# Mutations in a minibinder against a Staphylococcaceae RbsD/FucU family protein

Target, an RbsD/FucU family protein from Staphylococcaceae: MIKGQCNHHKILETLSISGHGNKVLIADGNFPIMTNSNHNAEKVYLGLSKDLPTVTDVLKSILTVINIENVEVMDSAEKVEPEIFDEFREITGVKSLEKYSRQDFYDICQDEDITLVINTGETRTFANILLTVGVTS

Starting minibinder: HPDLFEDWARLDLRLYRLRRAAQRGEVDQATVRAARAEQFAALKRASARYGPNPDSPEAIRYRRRYAEYLQRRAREQ

Predicted starting complex, target first:
């Protein structure tokens, strides 16, 4: 297991009140988080420049703070899945990803259980990841 | 009238169990996606009913039952 650290005050504050069953969205640089995610979720804008940070950078940092029980992703219409999904499985440890069409993914990003939405500078396509917070062990 | 919390909680628990089975390779992702759609539709119905009046007795009772349910589900890990 690879672990990073998280020092972002607002992220840590929001995660501390995100219980079992709450959700965290980490969005690529093109995902319109103001209009296409739960309006009540805390929005954190980390995107500074191209790939700074990537979605996978943020994901590694988040997983030093919370356990997750499920991963939902925006799938492409192509037969070959986006390459980033291999990294998602490796980093999260899940064996399979729940893949949704673009529109279905936009719909589930309105989920009232989403407490935190993080914008990134990620330039890879289909790099959005929705995490369900699991129990502490 | 159906109990909006009970409808959601039943579907959520089914989804929770299906997700765990899918990670063990026992359930395909199409089954999980269908269960997620049902669970999300139930969540949206409850949100529509209780969201506009969050301080009403019904909305407060819904959120209390929701929190209690999640505590019970956590023990099923």
């Amino acid at each position: 297991m690879i672990k990073g650290q998280c020092n972002h005050h607002k992220i840590l504050e929001t995660l501390s009140i995100s219980g079992h069953g709450n959700k965290v969205l980490i969005a690529d640089g093109n995902f319109p988080i103001m209009t296409n995610s739960n309006h009540n979720a805390e929005k954190v804008y980390l995107g500074l420049s191209k790939d700074l940070p990537t979605v996978t950078d943020v994901l590694k940092s988040i997983l030093t703070v919370i356990n997750i029980e499920n991963v939902e992703v925006m799938d492409s219409a192509e037969k070959v899945e986006p390459e980033i999904f291999d990294e998602f499985r490796e980093i999260t440890g899940v064996k399979s990803l729940e893949k949704y069409s673009r529109q279905d993914f936009y719909d589930i990003c309105q989920d009232e259980d989403i407490t935190l939405v993080i914008n990134t500078g990620e330039t890879r396509t289909f790099a959005n990841i929705l995490l369900t917070v699991g129990v502490t062990s | 009238h159906p109990d909006l919390f009970e409808d959601w909680a039943r579907l959520d628990l089914r989804l929770y169990r299906l997700r765990r089975a899918a990670q063990r390779g026992e359930v395909d992702q199409a089954t999980v996606r269908a269960a997620r759609a049902e669970q999300f539709a139930a969540l949206k119905r409850a949100s529509a009913r209780y969201g506009p009046n969050p301080d009403s007795p019904e909305a407060i009772r819904y959120r209390r039952r929701y929190a209690e349910y999640l505590q019970r589900r956590a023990r099923e890990q």

All structures and effects on binding described here were predicted computationally, not measured in a laboratory.

## Step 1: Val32→Leu + Phe40→Tyr + Leu70→Phe

The predicted effect of these mutations was negative. In binder helix 2, Leu32 lay against target Glu98 as valine had. Tyr40 kept the phenylalanine's contacts with target Asp107, Ile108 and Asp111 and added a hydrogen bond to the Asp107 backbone. In helix 3, Phe70 engaged target His20 and Gly21, where leucine had only grazed His20. These contacts did not explain the decline, and the starting sequence remained the working design.

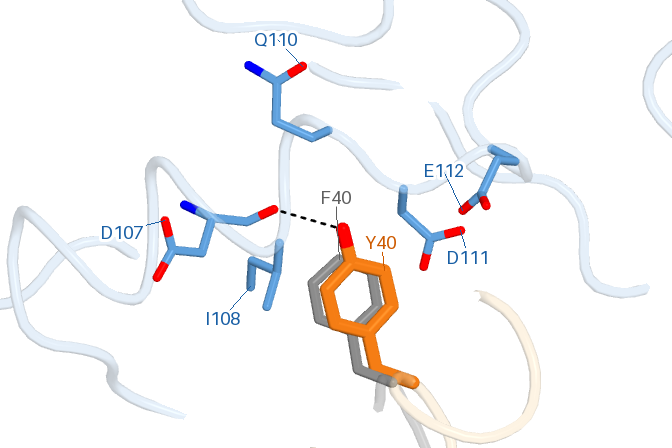
Phe40→Tyr beside target Asp107, Ile108 and Asp111, with the old side chain in gray, the new one in orange and target residues in blue. Each close-up shows one of several predicted models, with close polar atoms joined by dashes; the discussion ignores those that don't recur across predictions.

## Step 2: Gln29→Ile + Arg36→His + Gln77→Lys

This combination had a large negative predicted effect and was dropped. The variant could not be placed reliably on the target, so its contacts were unknown. Binder Arg36, in helix 2, had formed salt bridges with target Glu72 and Asp111 while resting against Tyr100 and Ile108. Histidine, shorter and mostly neutral, probably could not do the same. Isoleucine also could not replace the hydrogen bond from binder Gln29 to target Ser96, and the terminal Gln77 had touched target Val135.

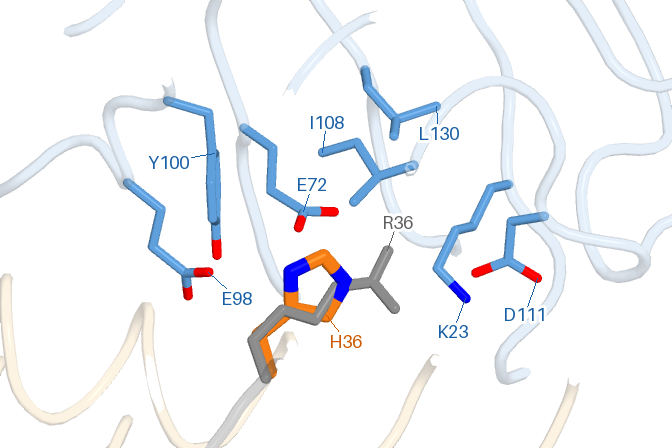
Arg36→His overlaid on the earlier pose, near target Glu72, Tyr100, Ile108 and Asp111.

## Step 3: Ala22→Phe + Ile60→Val

The predicted effect was positive, and the pair entered the working design. In binder helix 1, Ala22 had scarcely reached target Ser96, whereas the phenylalanine ring lay along Ser96, Leu97 and Glu98. Binder Gln29 traded its Ser96 hydrogen bond for bonds to the backbone of target Leu97 and Lys99, and binder Arg33 gained a salt bridge with target Asp75. Position 60, in helix 3, stayed clear of the target, making the ring the likelier, though untested, source of the gain.

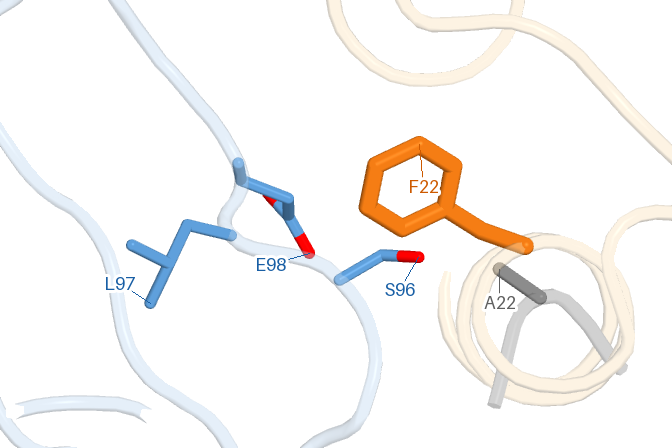
Ala22→Phe beside target Ser96, Leu97 and Glu98.

## Step 4: Arg36→Lys + Phe40→Leu

Although conservative, these mutations were strongly negative for predicted binding and were not kept. Binder Lys36 retained the salt bridge to target Asp111 but lost arginine's contacts with Glu72, Tyr100 and Ile108. Leu40 made no lasting contact where the ring had covered target Asp107, Ile108 and Asp111. Charge and hydrophobicity alone thus seemed insufficient, suggesting a need for the broad, flat shape of one or both original side chains.

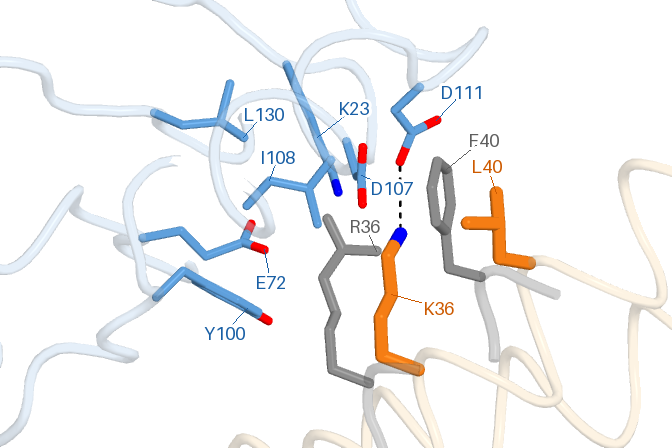
Arg36→Lys + Phe40→Leu near target Glu72, Tyr100, Asp107, Ile108 and Asp111.

## Step 5: Arg19→Phe + Gln29→Glu

A large negative predicted effect ruled out this pair, which yielded no dependable complex. Binder Arg19, in helix 1, had formed salt bridges with target Glu72 and Glu98 and leaned on Asn70. Phenylalanine offered those carboxylates no countercharge. Glu29 added negative charge near the same acidic region and could not donate hydrogen bonds to the target backbone as glutamine could.

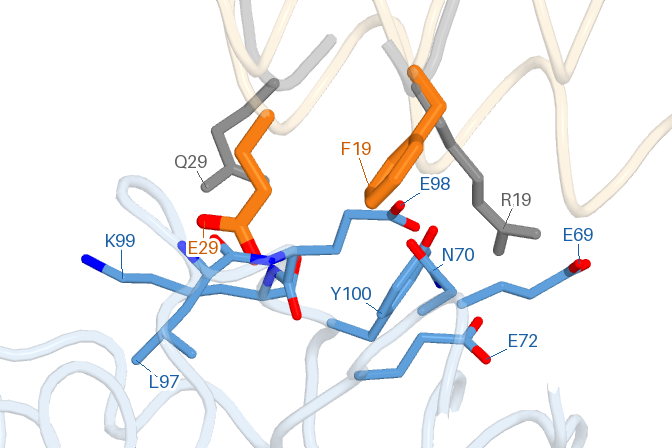
Arg19→Phe + Gln29→Glu overlaid on the earlier pose, near target Glu72, Leu97, Glu98 and Lys99.

## Step 6: Arg19→Gln + Gln23→Asn + Gln29→His

The predicted effect of these polar replacements was markedly negative, and they were discarded. No binding mode was well defined. Binder Gln19 could hydrogen-bond but lacked the charge that had paired with target Glu72 and Glu98. Binder Gln23, in helix 1, had bonded to the backbone of target Lys95 and Ser96, which the shorter asparagine may not have reached. His29 may likewise have disturbed the bonds to target Leu97 and Lys99.

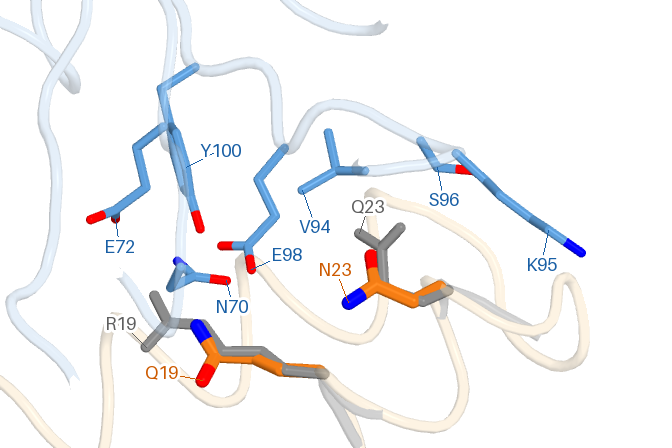
Arg19→Gln + Gln23→Asn overlaid on the earlier pose, near target Glu72, Lys95, Ser96 and Glu98.

## Step 7: Arg36→Tyr + Leu43→Arg + Ser47→Arg

These helix 2 mutations were rejected with a strongly negative predicted effect and an uncertain placement on the target. Binder Leu43 had brushed target Asp111 and Asp113, and Ser47 had hydrogen-bonded to Glu112. Arginines might have suited that acidic loop, but apparently did not compensate for removing the Arg36 salt bridges.

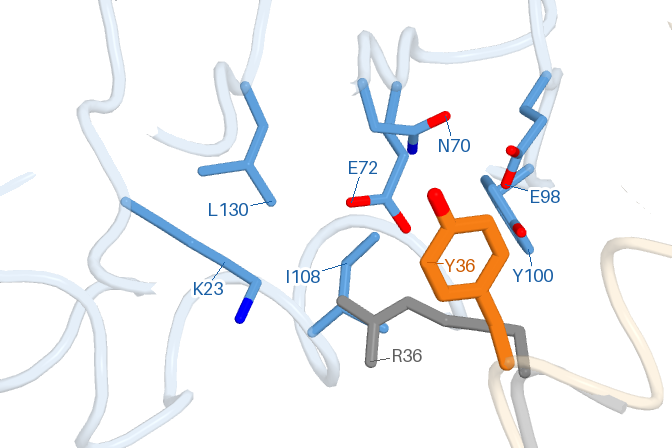
Arg36→Tyr overlaid on the earlier pose, near target Glu72, Tyr100 and Ile108.

## Step 8: Arg36→Phe + Arg73→Leu

For this pair the predicted effect was large and negative, leaving the working design unchanged. Binder Arg73, in helix 3, had provided a hydrogen bond to target His20 and a salt bridge to Glu69. No reliable complex emerged, plausibly because both mutations put nonpolar groups opposite target carboxylates.

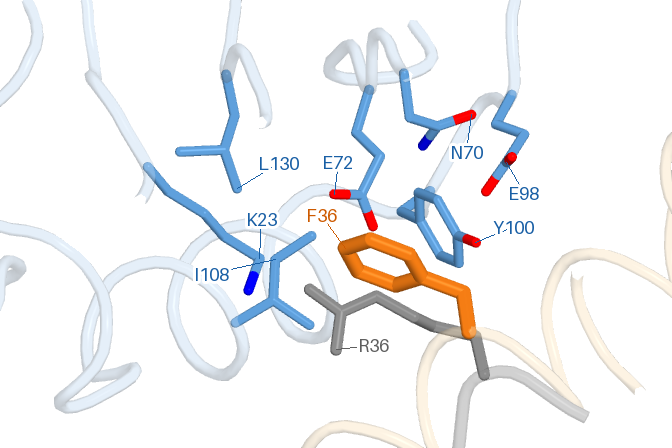
Arg36→Phe overlaid on the earlier pose, near target Glu72, Tyr100 and Ile108.

## Step 9: Val32→Ala + Arg36→Tyr + Phe40→Pro

The predicted effect was sharply negative, the interface was unresolved, and the set was dropped. Besides removing binder Arg36, it shortened the side chain facing target Glu98 and took away the ring against target Ile108. Proline, which lacks a backbone NH, may also have distorted helix 2.

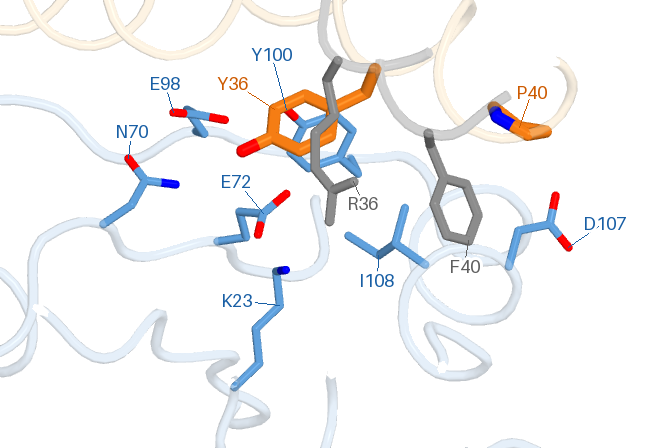
Arg36→Tyr + Phe40→Pro overlaid on the earlier pose, near target Glu72, Tyr100, Asp107 and Ile108.

## Step 10: Arg19→Ile + Phe22→Leu + Gln23→Leu

Making these helix 1 positions aliphatic had a strongly negative predicted effect and was not carried forward. The binder's position was uncertain. The new side chains could form neither the salt bridges to target Glu72 and Glu98 nor the hydrogen bonds to the Lys95 and Ser96 backbone, which probably mattered more than replacing the ring at 22.

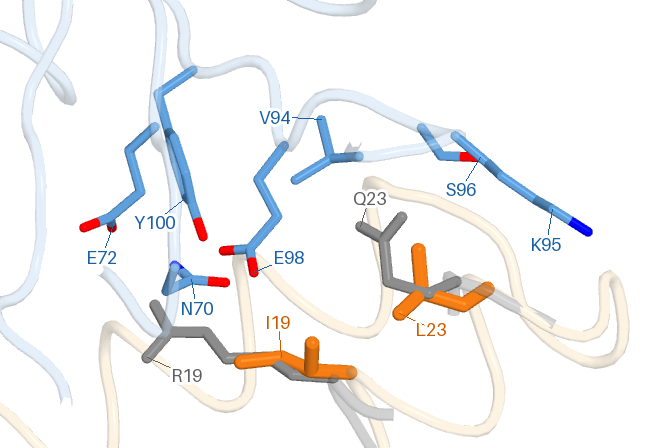
Arg19→Ile + Gln23→Leu overlaid on the earlier pose, near target Glu72, Lys95, Ser96 and Glu98.

## Step 11: Tyr16→His + Arg36→Leu

This variant was set aside after a large negative predicted effect, with no trustworthy binding geometry. Binder Tyr16, in helix 1, had only skimmed target Glu69 in the working design. The likelier cause was therefore Leu36, which could offer nonpolar surface to target Ile108 but no charge to Glu72 or Asp111.

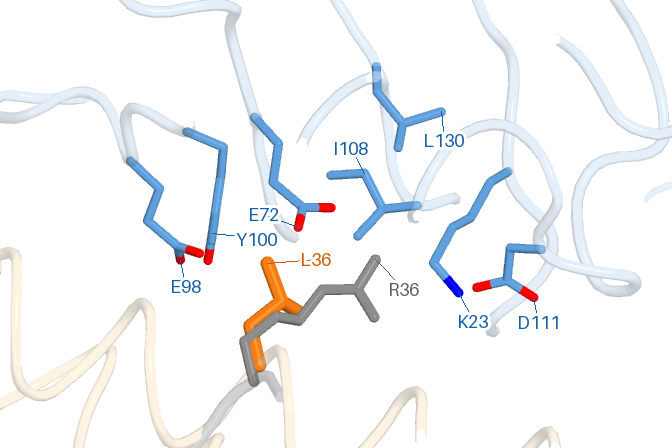
Arg36→Leu overlaid on the earlier pose, near target Glu72, Tyr100, Ile108 and Asp111.

## Step 12: Arg19→Met + Gln29→Lys + Leu43→Met

The predicted effect was strongly negative, so none of these was retained. The complex was poorly defined. Binder Met19 kept a long side chain but no charge for target Glu72 and Glu98, and lysine at 29, in place of a backbone-bonding glutamine, apparently did not make up for it. Position 43 had little contact to lose.

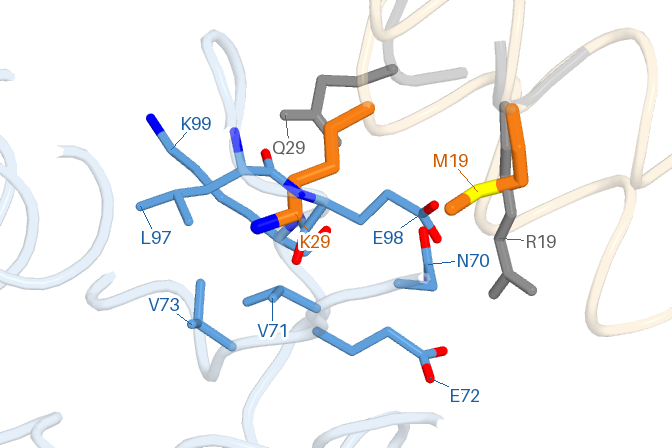
Arg19→Met + Gln29→Lys overlaid on the earlier pose, near target Glu72, Leu97, Glu98 and Lys99.

## Step 13: Phe22→Glu + Arg36→Tyr

A strongly negative predicted effect excluded this pair, which had no dependable placement. Tyrosine at binder position 36 could not form arginine's salt bridges, and Glu22 replaced a ring with a carboxylate that may have repelled target Glu98.

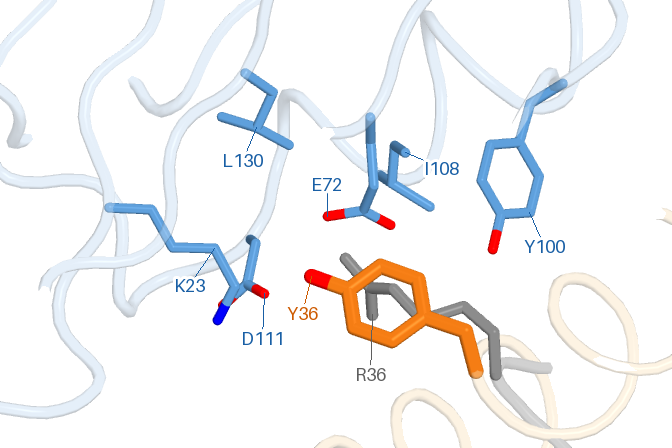
Arg36→Tyr overlaid on the earlier pose, near target Glu72, Tyr100, Ile108 and Asp111.

## Step 14: Phe22→Gln + Gln23→Thr

These neighboring mutations had a large negative predicted effect and were discarded. The interface was unresolved even with binder Arg19 and Arg36 present. The starting design had bound in the model with only alanine at 22, so suspicion fell mainly on Thr23, probably too short to reach the backbone of target Lys95 and Ser96.

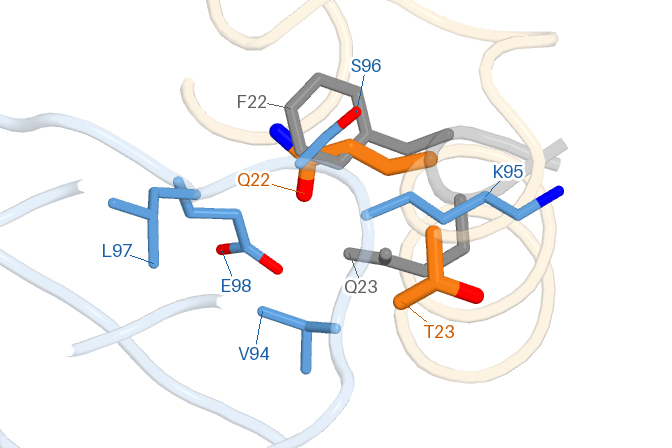
Phe22→Gln + Gln23→Thr overlaid on the earlier pose, near target Lys95, Ser96, Leu97 and Glu98.

## Step 15: Tyr16→Phe + Ser47→His

Here the predicted effect was positive, and both mutations joined the working design. Binder Phe16 gave up tyrosine's marginal contact with target Glu69, while His47 rested against target Glu112 in place of serine's hydrogen bond. Binder Arg36 lost its salt bridge to target Asp111. The contacts offered no clear reason for the improvement.

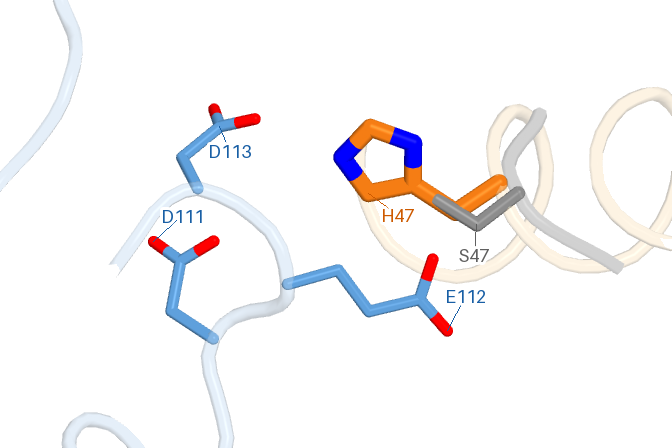
Ser47→His beside target Asp111, Glu112 and Asp113.

## Step 16: Phe22→Asn + Phe40→Val + His47→Lys

The predicted effect of this set was heavily negative, and it was not adopted. Binder Asn22 hydrogen-bonded to target Ser96 but lost the ring's wider contact, and Val40 only grazed target Ile108 and Asp111. Lys47 gained a salt bridge to target Glu112 and Arg36 regained Asp111, while Arg33 lost Asp75. As in step 4, a smaller residue at 40 left a target patch largely uncovered, a plausible contributor to the decline.

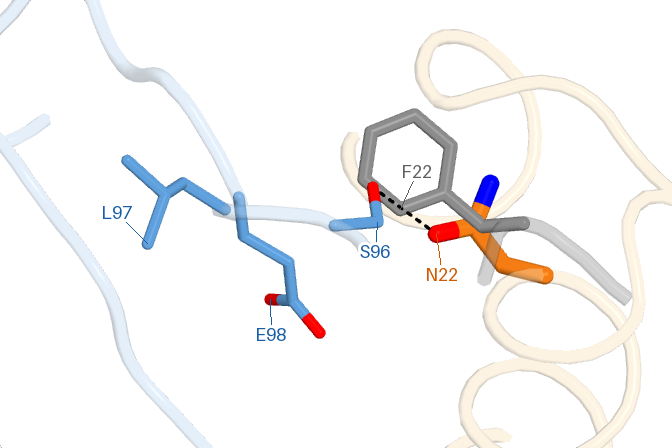
Phe22→Asn beside target Ser96, Leu97 and Glu98.

## Step 17: Phe22→Ala + His47→Arg + Ala74→Gly

The predicted effect was about neutral, and the working design stood. Binder Ala22 kept only slight contact with target Ser96, whereas Arg47 formed salt bridges with target Asp111, Glu112 and Asp113. Position 74, in helix 3, remained marginal to target His20 and Val135. The new salt bridges may have offset the lost ring, which was evidently not indispensable.

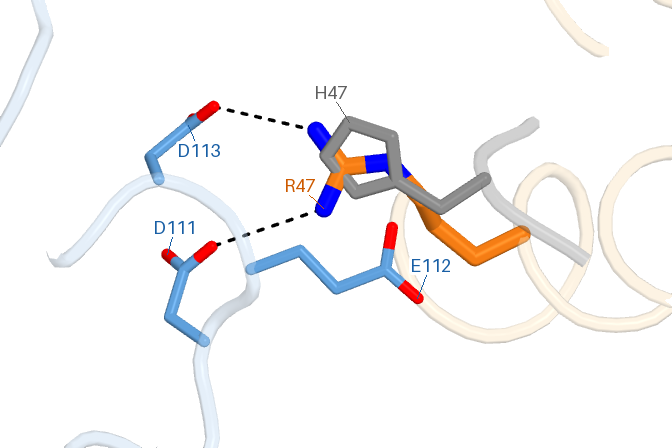
His47→Arg beside target Asp111, Glu112 and Asp113.

## Step 18: Arg33→Ile + Leu43→Gln + Tyr66→Arg

With a positive predicted effect, these mutations were taken into the working design. In binder helix 2, Ile33 stayed against target Tyr100 but gave up arginine's bonds to Asp75 and the Lys99 backbone. Gln43 hydrogen-bonded to target Asp111 and the Glu112 backbone, where leucine had made little contact. In helix 3, Arg66 replaced tyrosine's hydrogen bond to target Asp113 with a salt bridge, and binder Arg36 recovered its bridge to target Asp111. A better polar match to this acidic loop may explain the gain, though no mutation was tested alone.

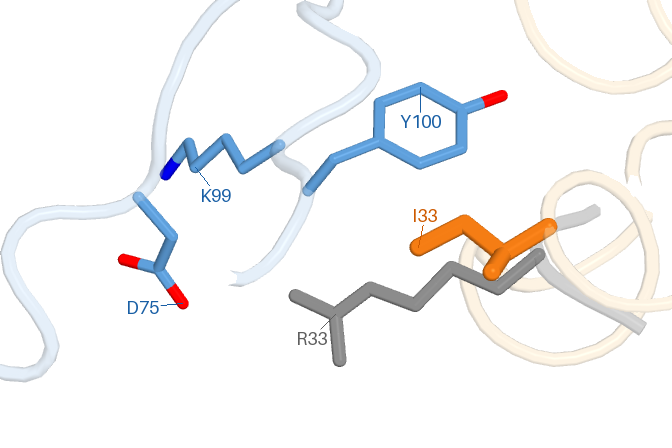
Arg33→Ile near target Asp75, Lys99 and Tyr100.

## The resulting design

The best design came from step 18 and carried Tyr16→Phe + Ala22→Phe + Arg33→Ile + Leu43→Gln + Ser47→His + Ile60→Val + Tyr66→Arg. Its predicted binding was far better than that of the starting design, and its interface was modelled with confidence.

Final sequence: HPDLFEDWARLDLRLFRLRRAFQRGEVDQATVIAARAEQFAAQKRAHARYGPNPDSPEAVRYRRRRAEYLQRRAREQ

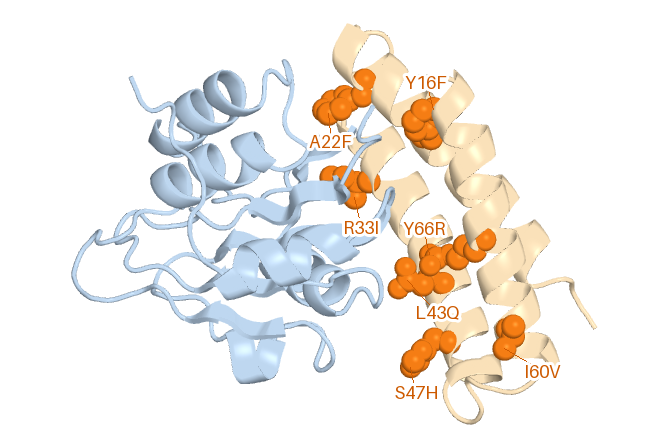
The final complex, with the target in pale blue, the binder in pale orange and side chains that differ from the start as orange spheres.

## What the predictions favored

The predictions favored arginine at binder positions 19 and 36, pairing with target Glu72 and Glu98 and with Glu72 and Asp111, respectively, despite the nearby positive charge of target Lys23. They also favored glutamines at 23 and 29 for the target backbone between Lys95 and Lys99, and phenylalanine at 40 over target Asp107, Ile108 and Asp111. Every variant altering one of these positions fared worse, although always alongside other mutations.

Around this core, the best model placed Phe22 along target Ser96 to Glu98, Val32 against Glu98 and Ile33 against Tyr100. Polar or basic side chains (binder Gln43, His47 and Arg66) met the acidic target loop from Asp111 to Asp113, and binder Arg73 engaged target His20 and Glu69.

The predictions argued against replacing either core arginine, shortening Gln23, shrinking Phe40 or introducing acidic residues near target Glu98. Added contacts elsewhere did not rescue variants that weakened the core.